# Minibinder trials against an HPt domain-containing protein from Harpellales

Target sequence: MQDSEILDHNIFNQLVEMDDDEHVFLSQLILNYFKHAETTFDKIRYCINTGDLDQLSRLGHSLKGSSASIGLTRMKQACERLQVLGKYKEQVDSNMPDEYLIEAAKIELKATEIEYKRVEEMFIYFFENQ

Starting binder: MDKEKYEEAMSLAEKIIIFFLDNIDDDDDDDDDDDVAFFITEAIIKYLELRMGFNDDELKYLEKEIYKLIKEYKSKRKYYNKKKKKKKKK

The predicted pose of the binder on its target:
Amino acid sequence: MQDSEILDHNIFNQLVEMDDDEHVFLSQLILNYFKHAETTFDKIRYCINTGDLDQLSRLGHSLKGSSASIGLTRMKQACERLQVLGKYKEQVDSNMPDEYLIEAAKIELKATEIEYKRVEEMFIYFFENQ
Amino acid sequence: MDKEKYEEAMSLAEKIIIFFLDNIDDDDDDDDDDDVAFFITEAIIKYLELRMGFNDDELKYLEKEIYKLIKEYKSKRKYYNKKKKKKKKK
Repeated sequence: MQDSEILDHNIFNQLVEMDDDEHVFLSQLILNYFKHAETTFDKIRYCINTGDLDQLSRLGHSLKGSSASIGLTRMKQACERLQVLGKYKEQVDSNMPDEYLIEAAKIELKATEIEYKRVEEMFIYFFENQ
Repeated sequence: MDKEKYEEAMSLAEKIIIFFLDNIDDDDDDDDDDDVAFFITEAIIKYLELRMGFNDDELKYLEKEIYKLIKEYKSKRKYYNKKKKKKKKK
């Protein structure tokens, strides 16, 4: 099965072409993304624990953009769902109780972290087979 | 820092900025996101360090200039998309 759903190969191939033969830039870019993602997950967990839906939306949007920029299609979609949950009362139903949105955010964060692990495993495999 | 080296660095950065921003399909309703601009800036600074070699003071200066340029491009893209949306409603 192809991994095109996890990774946009057109974007990734262009990143590879920007690099030299040793993939030093690409490896540093991906490590920087991992650092950014893990920091953002910590901040999202904090927002969920404190009920800060506005900050949840901003953090989801931030990681969505970073994921999109390097072609991580499933991560982008997962982060967008977190973003939408944080803006749910503004954009969908202003009467939705916060506790329902927080519980949904916990579930979505767990799903996002599972997708993130797939991304990690994919890139570890890629660099080990170079 | 040498003027030609600076101009070459900013020319490379601009191309990479456009590449990254084109991959992001932002909605008109989204607020500006400093974290994405910071992520792209760090990526470009690492690229320039590897390709051209700069000392820490030079990289710090370039970081500010590149971050500013990303914010300018995001502003221009947001404005341009608003104009397209208004024309398309007719």

All structures and binding effects described here were predicted by computation, not measured at the bench.

## Helix 1, the loop and helix 2

Trial 1 introduced F20D, N23I, E42Q and K46N, and predicted binding weakened. Binder F20 had packed against target L15, L29 and S69, whereas aspartate kept only a hydrogen bond to S69. I23 still touched target I11 and S69 but lost asparagine's hydrogen bond to the S69 backbone. On helix 2, Q42 gave up a hydrogen bond to target N32, while N46 gained one to target Q28. The helix 1 losses may have outweighed that gain.

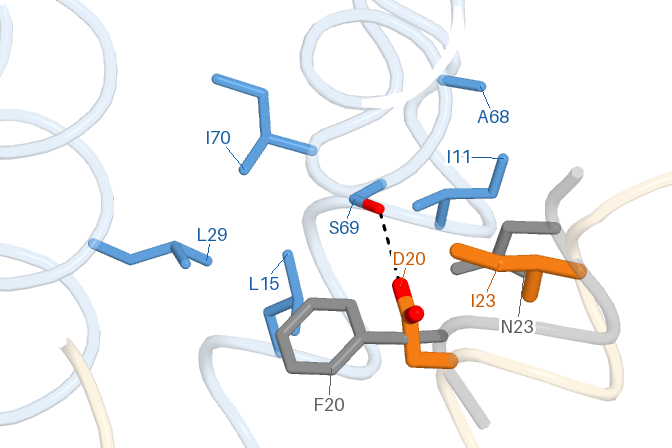
N23I and F20D near target I11, L15, L29 and S69, with old side chains gray, new ones orange and target residues blue. Dashes in these pictures mark polar contacts in a single prediction; only those that persist from model to model count as bonds in the text.

With D25N, D30I and K87A, the trial 2 binder was predicted to bind better and became the running best. None of the original side chains had held a steady contact, and afterwards only I30, in the loop, grazed target H61. The contacts did not explain the gain.

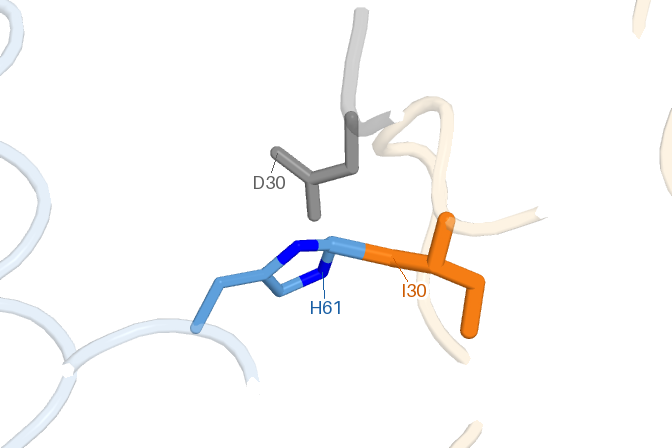
D30I near target H61, with the old binder laid onto the new pose.

When trial 3 put D35N, F39K and R51M into helix 2, predicted affinity fell sharply, and no reliable binding arrangement emerged. Binder D35 had been marginal, but F39 had nestled among target L29, N32, Y33, S66 and I70, and R51 had hydrogen-bonded to the target M18 backbone. A charged lysine probably suited the phenyl ring's site poorly.

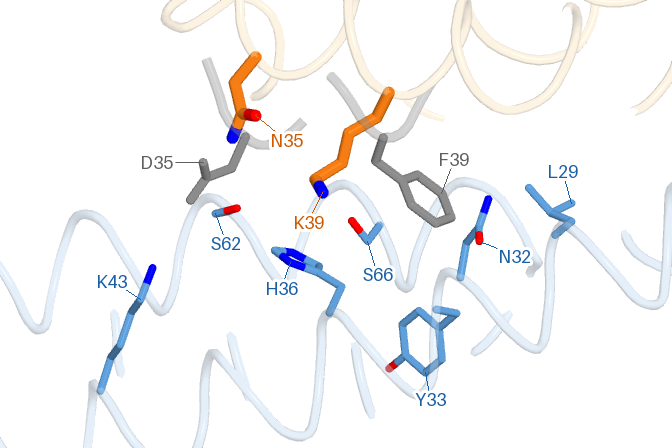
F39K and D35N with target L29, N32, Y33, H36, S62 and S66.

With D28S, D33G, F39Y and L50E in trial 4, expected affinity dropped steeply. The loop lost D28's salt bridge to target K64 and hydrogen bond to Q83, along with D33's hydrogen bonds to target S62. Y39 reached target H36 but left L29 and I70, perhaps because its hydroxyl fitted badly there. E50 kept target V24 but lost F25. Any of these could have contributed.

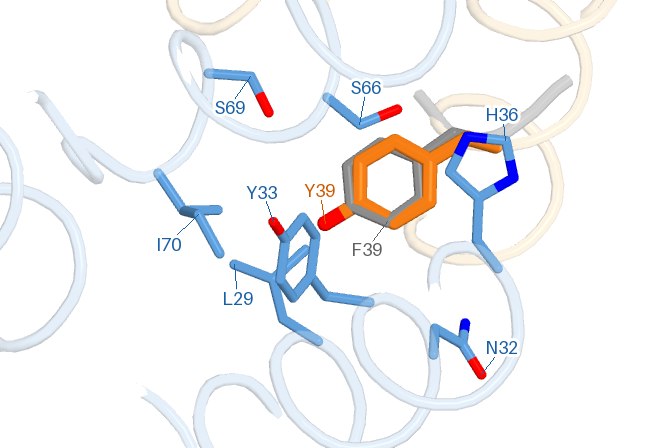
F39Y among target L29, Y33, H36, S66 and I70.

## Helix 2 beside target F25

In trial 5, K46I alone appeared to raise predicted affinity, and it was carried forward. Lysine had packed only on target Q28, while isoleucine also reached F25. A branched hydrocarbon probably suited that aromatic neighbor better than a flexible, charged side chain. Binder F39 also traded target L29 for H36.

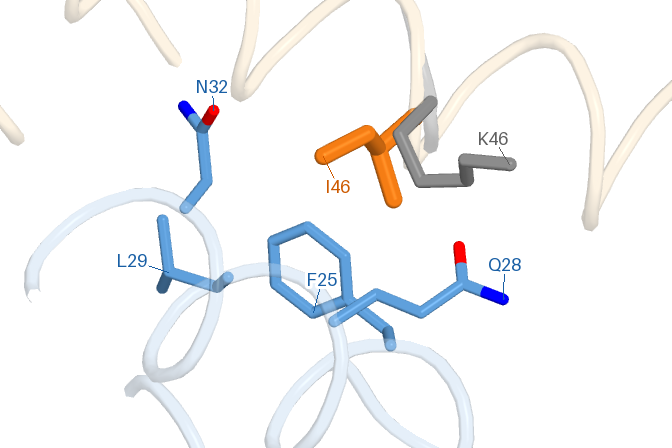
K46I beside target F25, Q28, L29 and N32.

## Around target S69 and I70

The N23D variant of trial 6 looked, by prediction, like a far worse binder than the running best. Aspartate still touched target I11 but lost both the packing on S69 and the hydrogen bond to its backbone. The two side chains are nearly the same shape, so asparagine's amide probably donated a bond that a carboxylate could not.

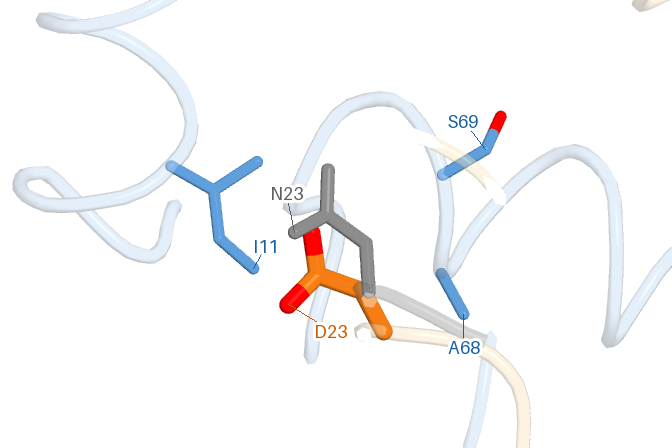
N23D near target I11, A68 and S69.

When trial 7 combined N23D, F39L and E42Q, modelled binding weakened greatly, leaving no trustworthy placement on the target. The swaps altered the binder's links to target S69, the Y33 and I70 patch, and N32, respectively. N23D had been costly alone, so this said little about the other two.

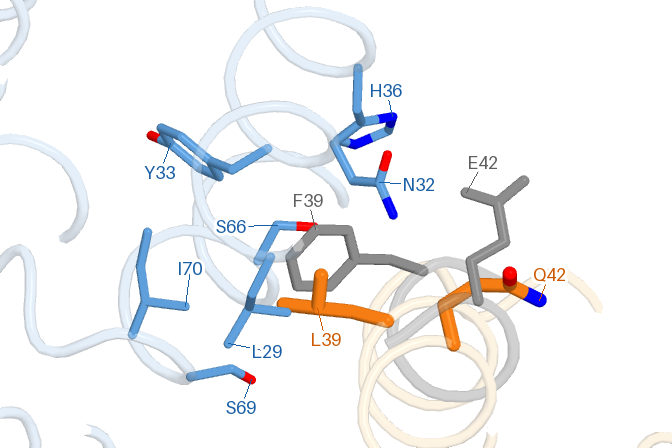
F39L and E42Q with target N32, Y33, H36, S66 and I70.

With N23Q, D26L, V36H and F39P, the trial 8 binder was expected to bind far less well than the running best. Q23 kept its packing but not the bond to the target S69 backbone, suggesting that amide reach mattered too. L26 lost a hydrogen bond to target H61, and H36 left target S62 while bonding to the G65 backbone. P39 made only glancing contacts, and proline may also have distorted helix 2.

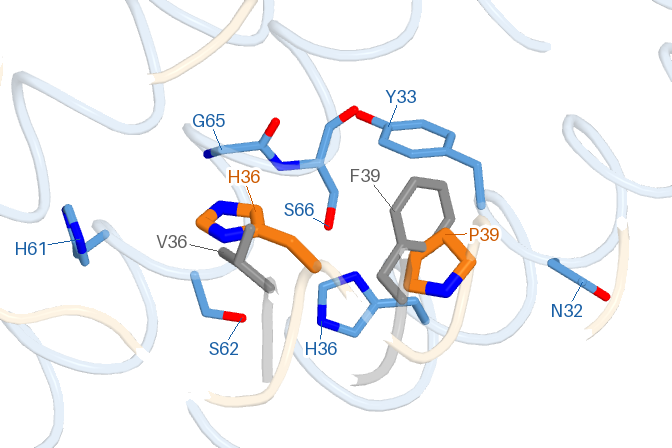
F39P and V36H near target Y33, H36, S62, G65 and S66.

When trial 9 put V36I into the binder, predicted affinity held, and the running best stayed. Isoleucine kept valine's packing on target S62 and G65 and also reached H61. The extra carbon apparently fitted without adding much.

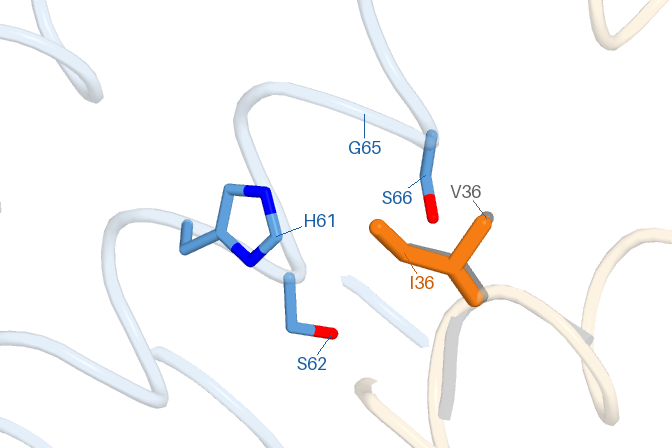
V36I beside target H61, S62 and G65.

## The helices and the loop beside target H61

With F20G, D28Y, I46V and Y47F in trial 10, expected affinity decreased heavily, and the binder had no dependable position. Glycine removed the ring that had lain on target L15 and S69, and tyrosine removed the charge paired with target K64. The subtler swaps trimmed I46, beside target F25 and Q28, and Y47, beside target M18 and F25. The first two seemed the likelier causes.

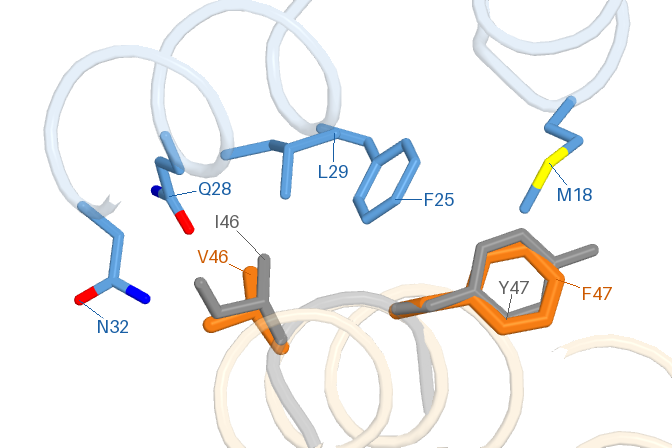
Y47F and I46V near target M18, F25 and Q28, with the variant laid onto the earlier design's pose.

In trial 11, D28I, I30D, D33R and F39L appeared to leave predicted affinity much lower. The loop lost its salt bridge to target K64, and neither D30 nor R33 kept its predecessor's contacts around target H61. L39 retained only target S66, suggesting that leucine could not fill the ring's space. Binder N23 also came away from target S69.

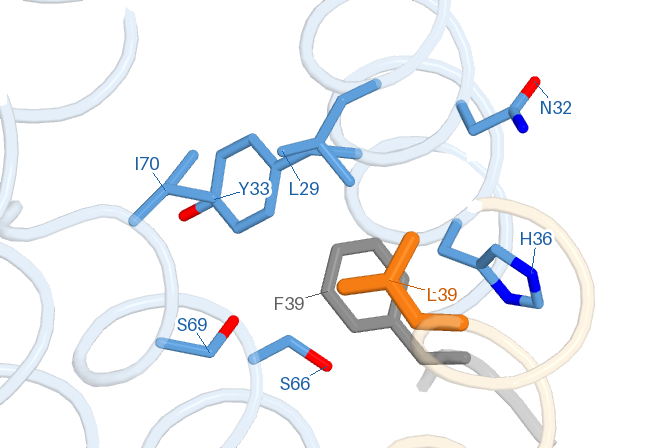
F39L among target Y33, H36, S66 and I70.

The trial 12 variant, with S11K, L12K, I30Y and L50V, was predicted to be a better binder and became the running best. Positions 11 and 12 made no steady contact before or after, and V50 kept leucine's packing on target V24 and F25. I30 had rested only on target H61, whereas Y30 spread across S57, R58, H61, Q83 and K87 and hydrogen-bonded to S57 and Q83. A broad ring with a polar tip plausibly suited this polar surface, although the swap was not tested alone.

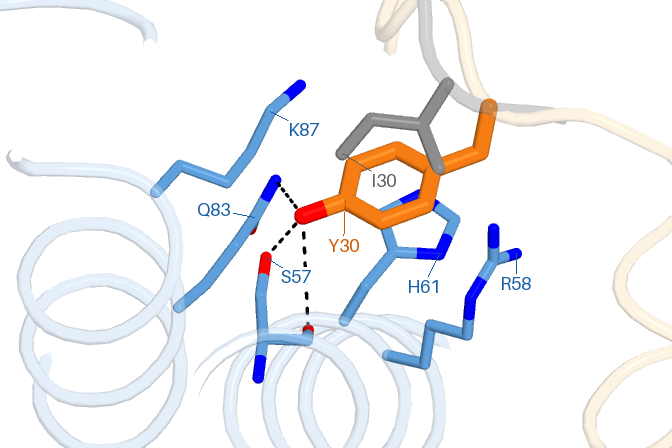
I30Y against target S57, R58, H61, Q83 and K87.

## Positions 36 and 9

When trial 13 introduced V36I into this running best, modelled binding was essentially unchanged, and valine stayed. Both side chains packed on target S62 and G65, so the site seemed to accept either. Binder D33 lost a hydrogen bond to target H61 at no evident cost.

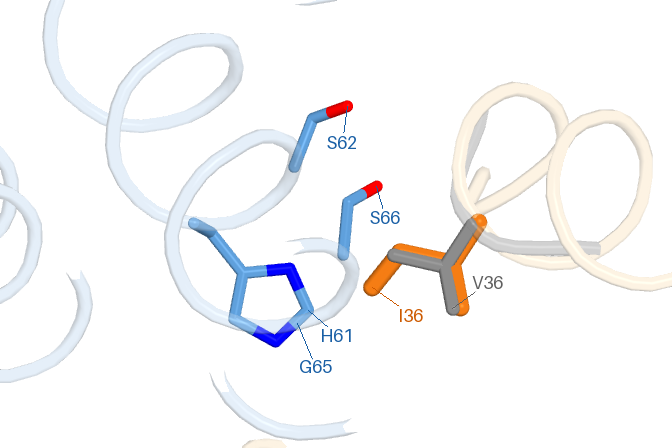
V36I near target H61, S62, G65 and S66.

With A9G, the trial 14 binder was predicted to bind about as well as the running best, which was retained. Neither residue at this helix 1 position made steady contact with the target, consistent with the lack of effect.

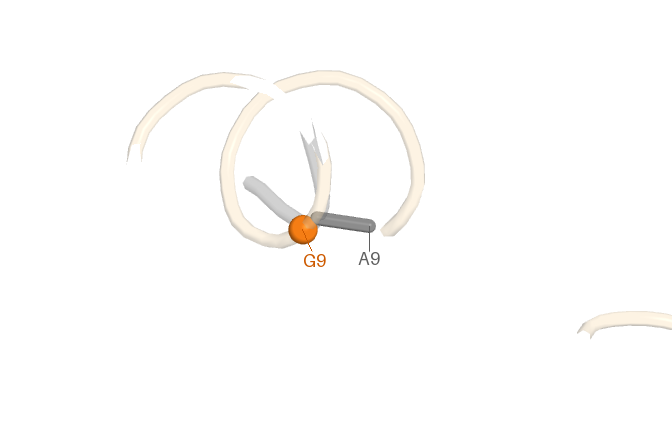
A9G, with no target residue close enough to be drawn.

## Facing target K64 and Y33

When trial 15 put D28N, F39L and E42Q into the binder, predicted affinity fell a long way. N28 still packed on target H61 but lost the K64 salt bridge and the Q83 hydrogen bond. L39 touched target N32 and H36 but left Y33, S66 and I70. Position 42 only brushed target N32 either way, so the lost charge and ring were the likelier explanations.

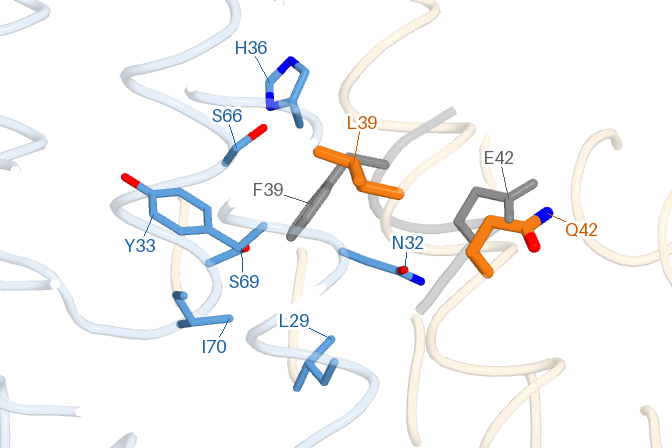
F39L and E42Q near target N32, Y33, H36, S66 and I70.

With D28Q, D33K, F39Y and V50W in trial 16, expected affinity decreased markedly. Q28 kept the hydrogen bond to target Q83 but not the K64 salt bridge, and K33 lost the bond to target H61. Y39 again missed target I70. Bulky W50 left target F25 for D19 and D20 while keeping V24. No single swap could be blamed.

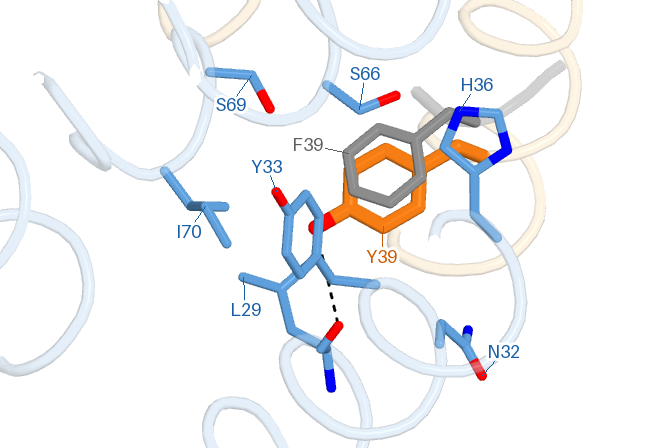
F39Y with target N32, Y33, H36, S66 and I70.

## What this target wants from a binder

The best design overall came from trial 12. It carried S11K, L12K, D25N, D30Y, K46I, L50V and K87A relative to the start and was predicted to bind far better, with a confidently modelled interface.

Final binder: MDKEKYEEAMKKAEKIIIFFLDNINDDDDYDDDDDVAFFITEAIIIYLEVRMGFNDDELKYLEKEIYKLIKEYKSKRKYYNKKKKKAKKK

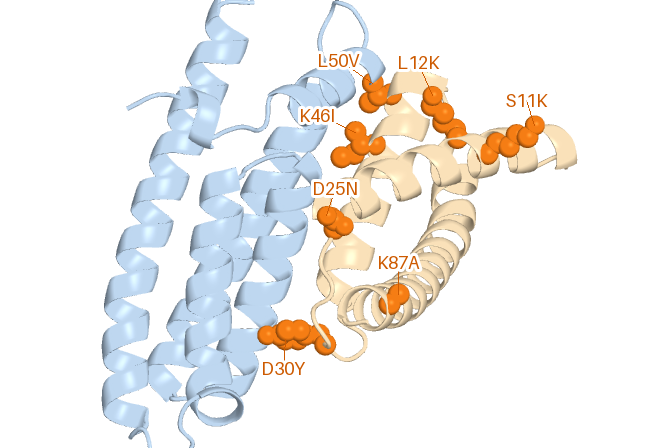
The whole final complex, with the target pale blue, the binder pale orange and side chains that differ from the start as orange spheres.

The clearest preferences came from single swaps. The predictions favored asparagine over aspartate at binder position 23, bonding to the target S69 backbone, and isoleucine over lysine at 46, against target F25. Valine and isoleucine served equally at 36.

Combined swaps gave less certain guidance. The predictions favored phenylalanine at 39, against target Y33 and I70, and at 20, against target L15. In the loop, they favored aspartate at 28, paired with target K64, and tyrosine at 30, reaching target S57 and Q83. Binder F19, Y47 and R51 surrounded target M18, I24 lay on target G65 and S69, and compact V50 covered target V24 and F25, though none was tested alone.

The predictions argued most directly against an acid at 23. They also disfavored every design that replaced F39, even with tyrosine or leucine, removed the ring at 20, or took the negative charge from 28 or 33.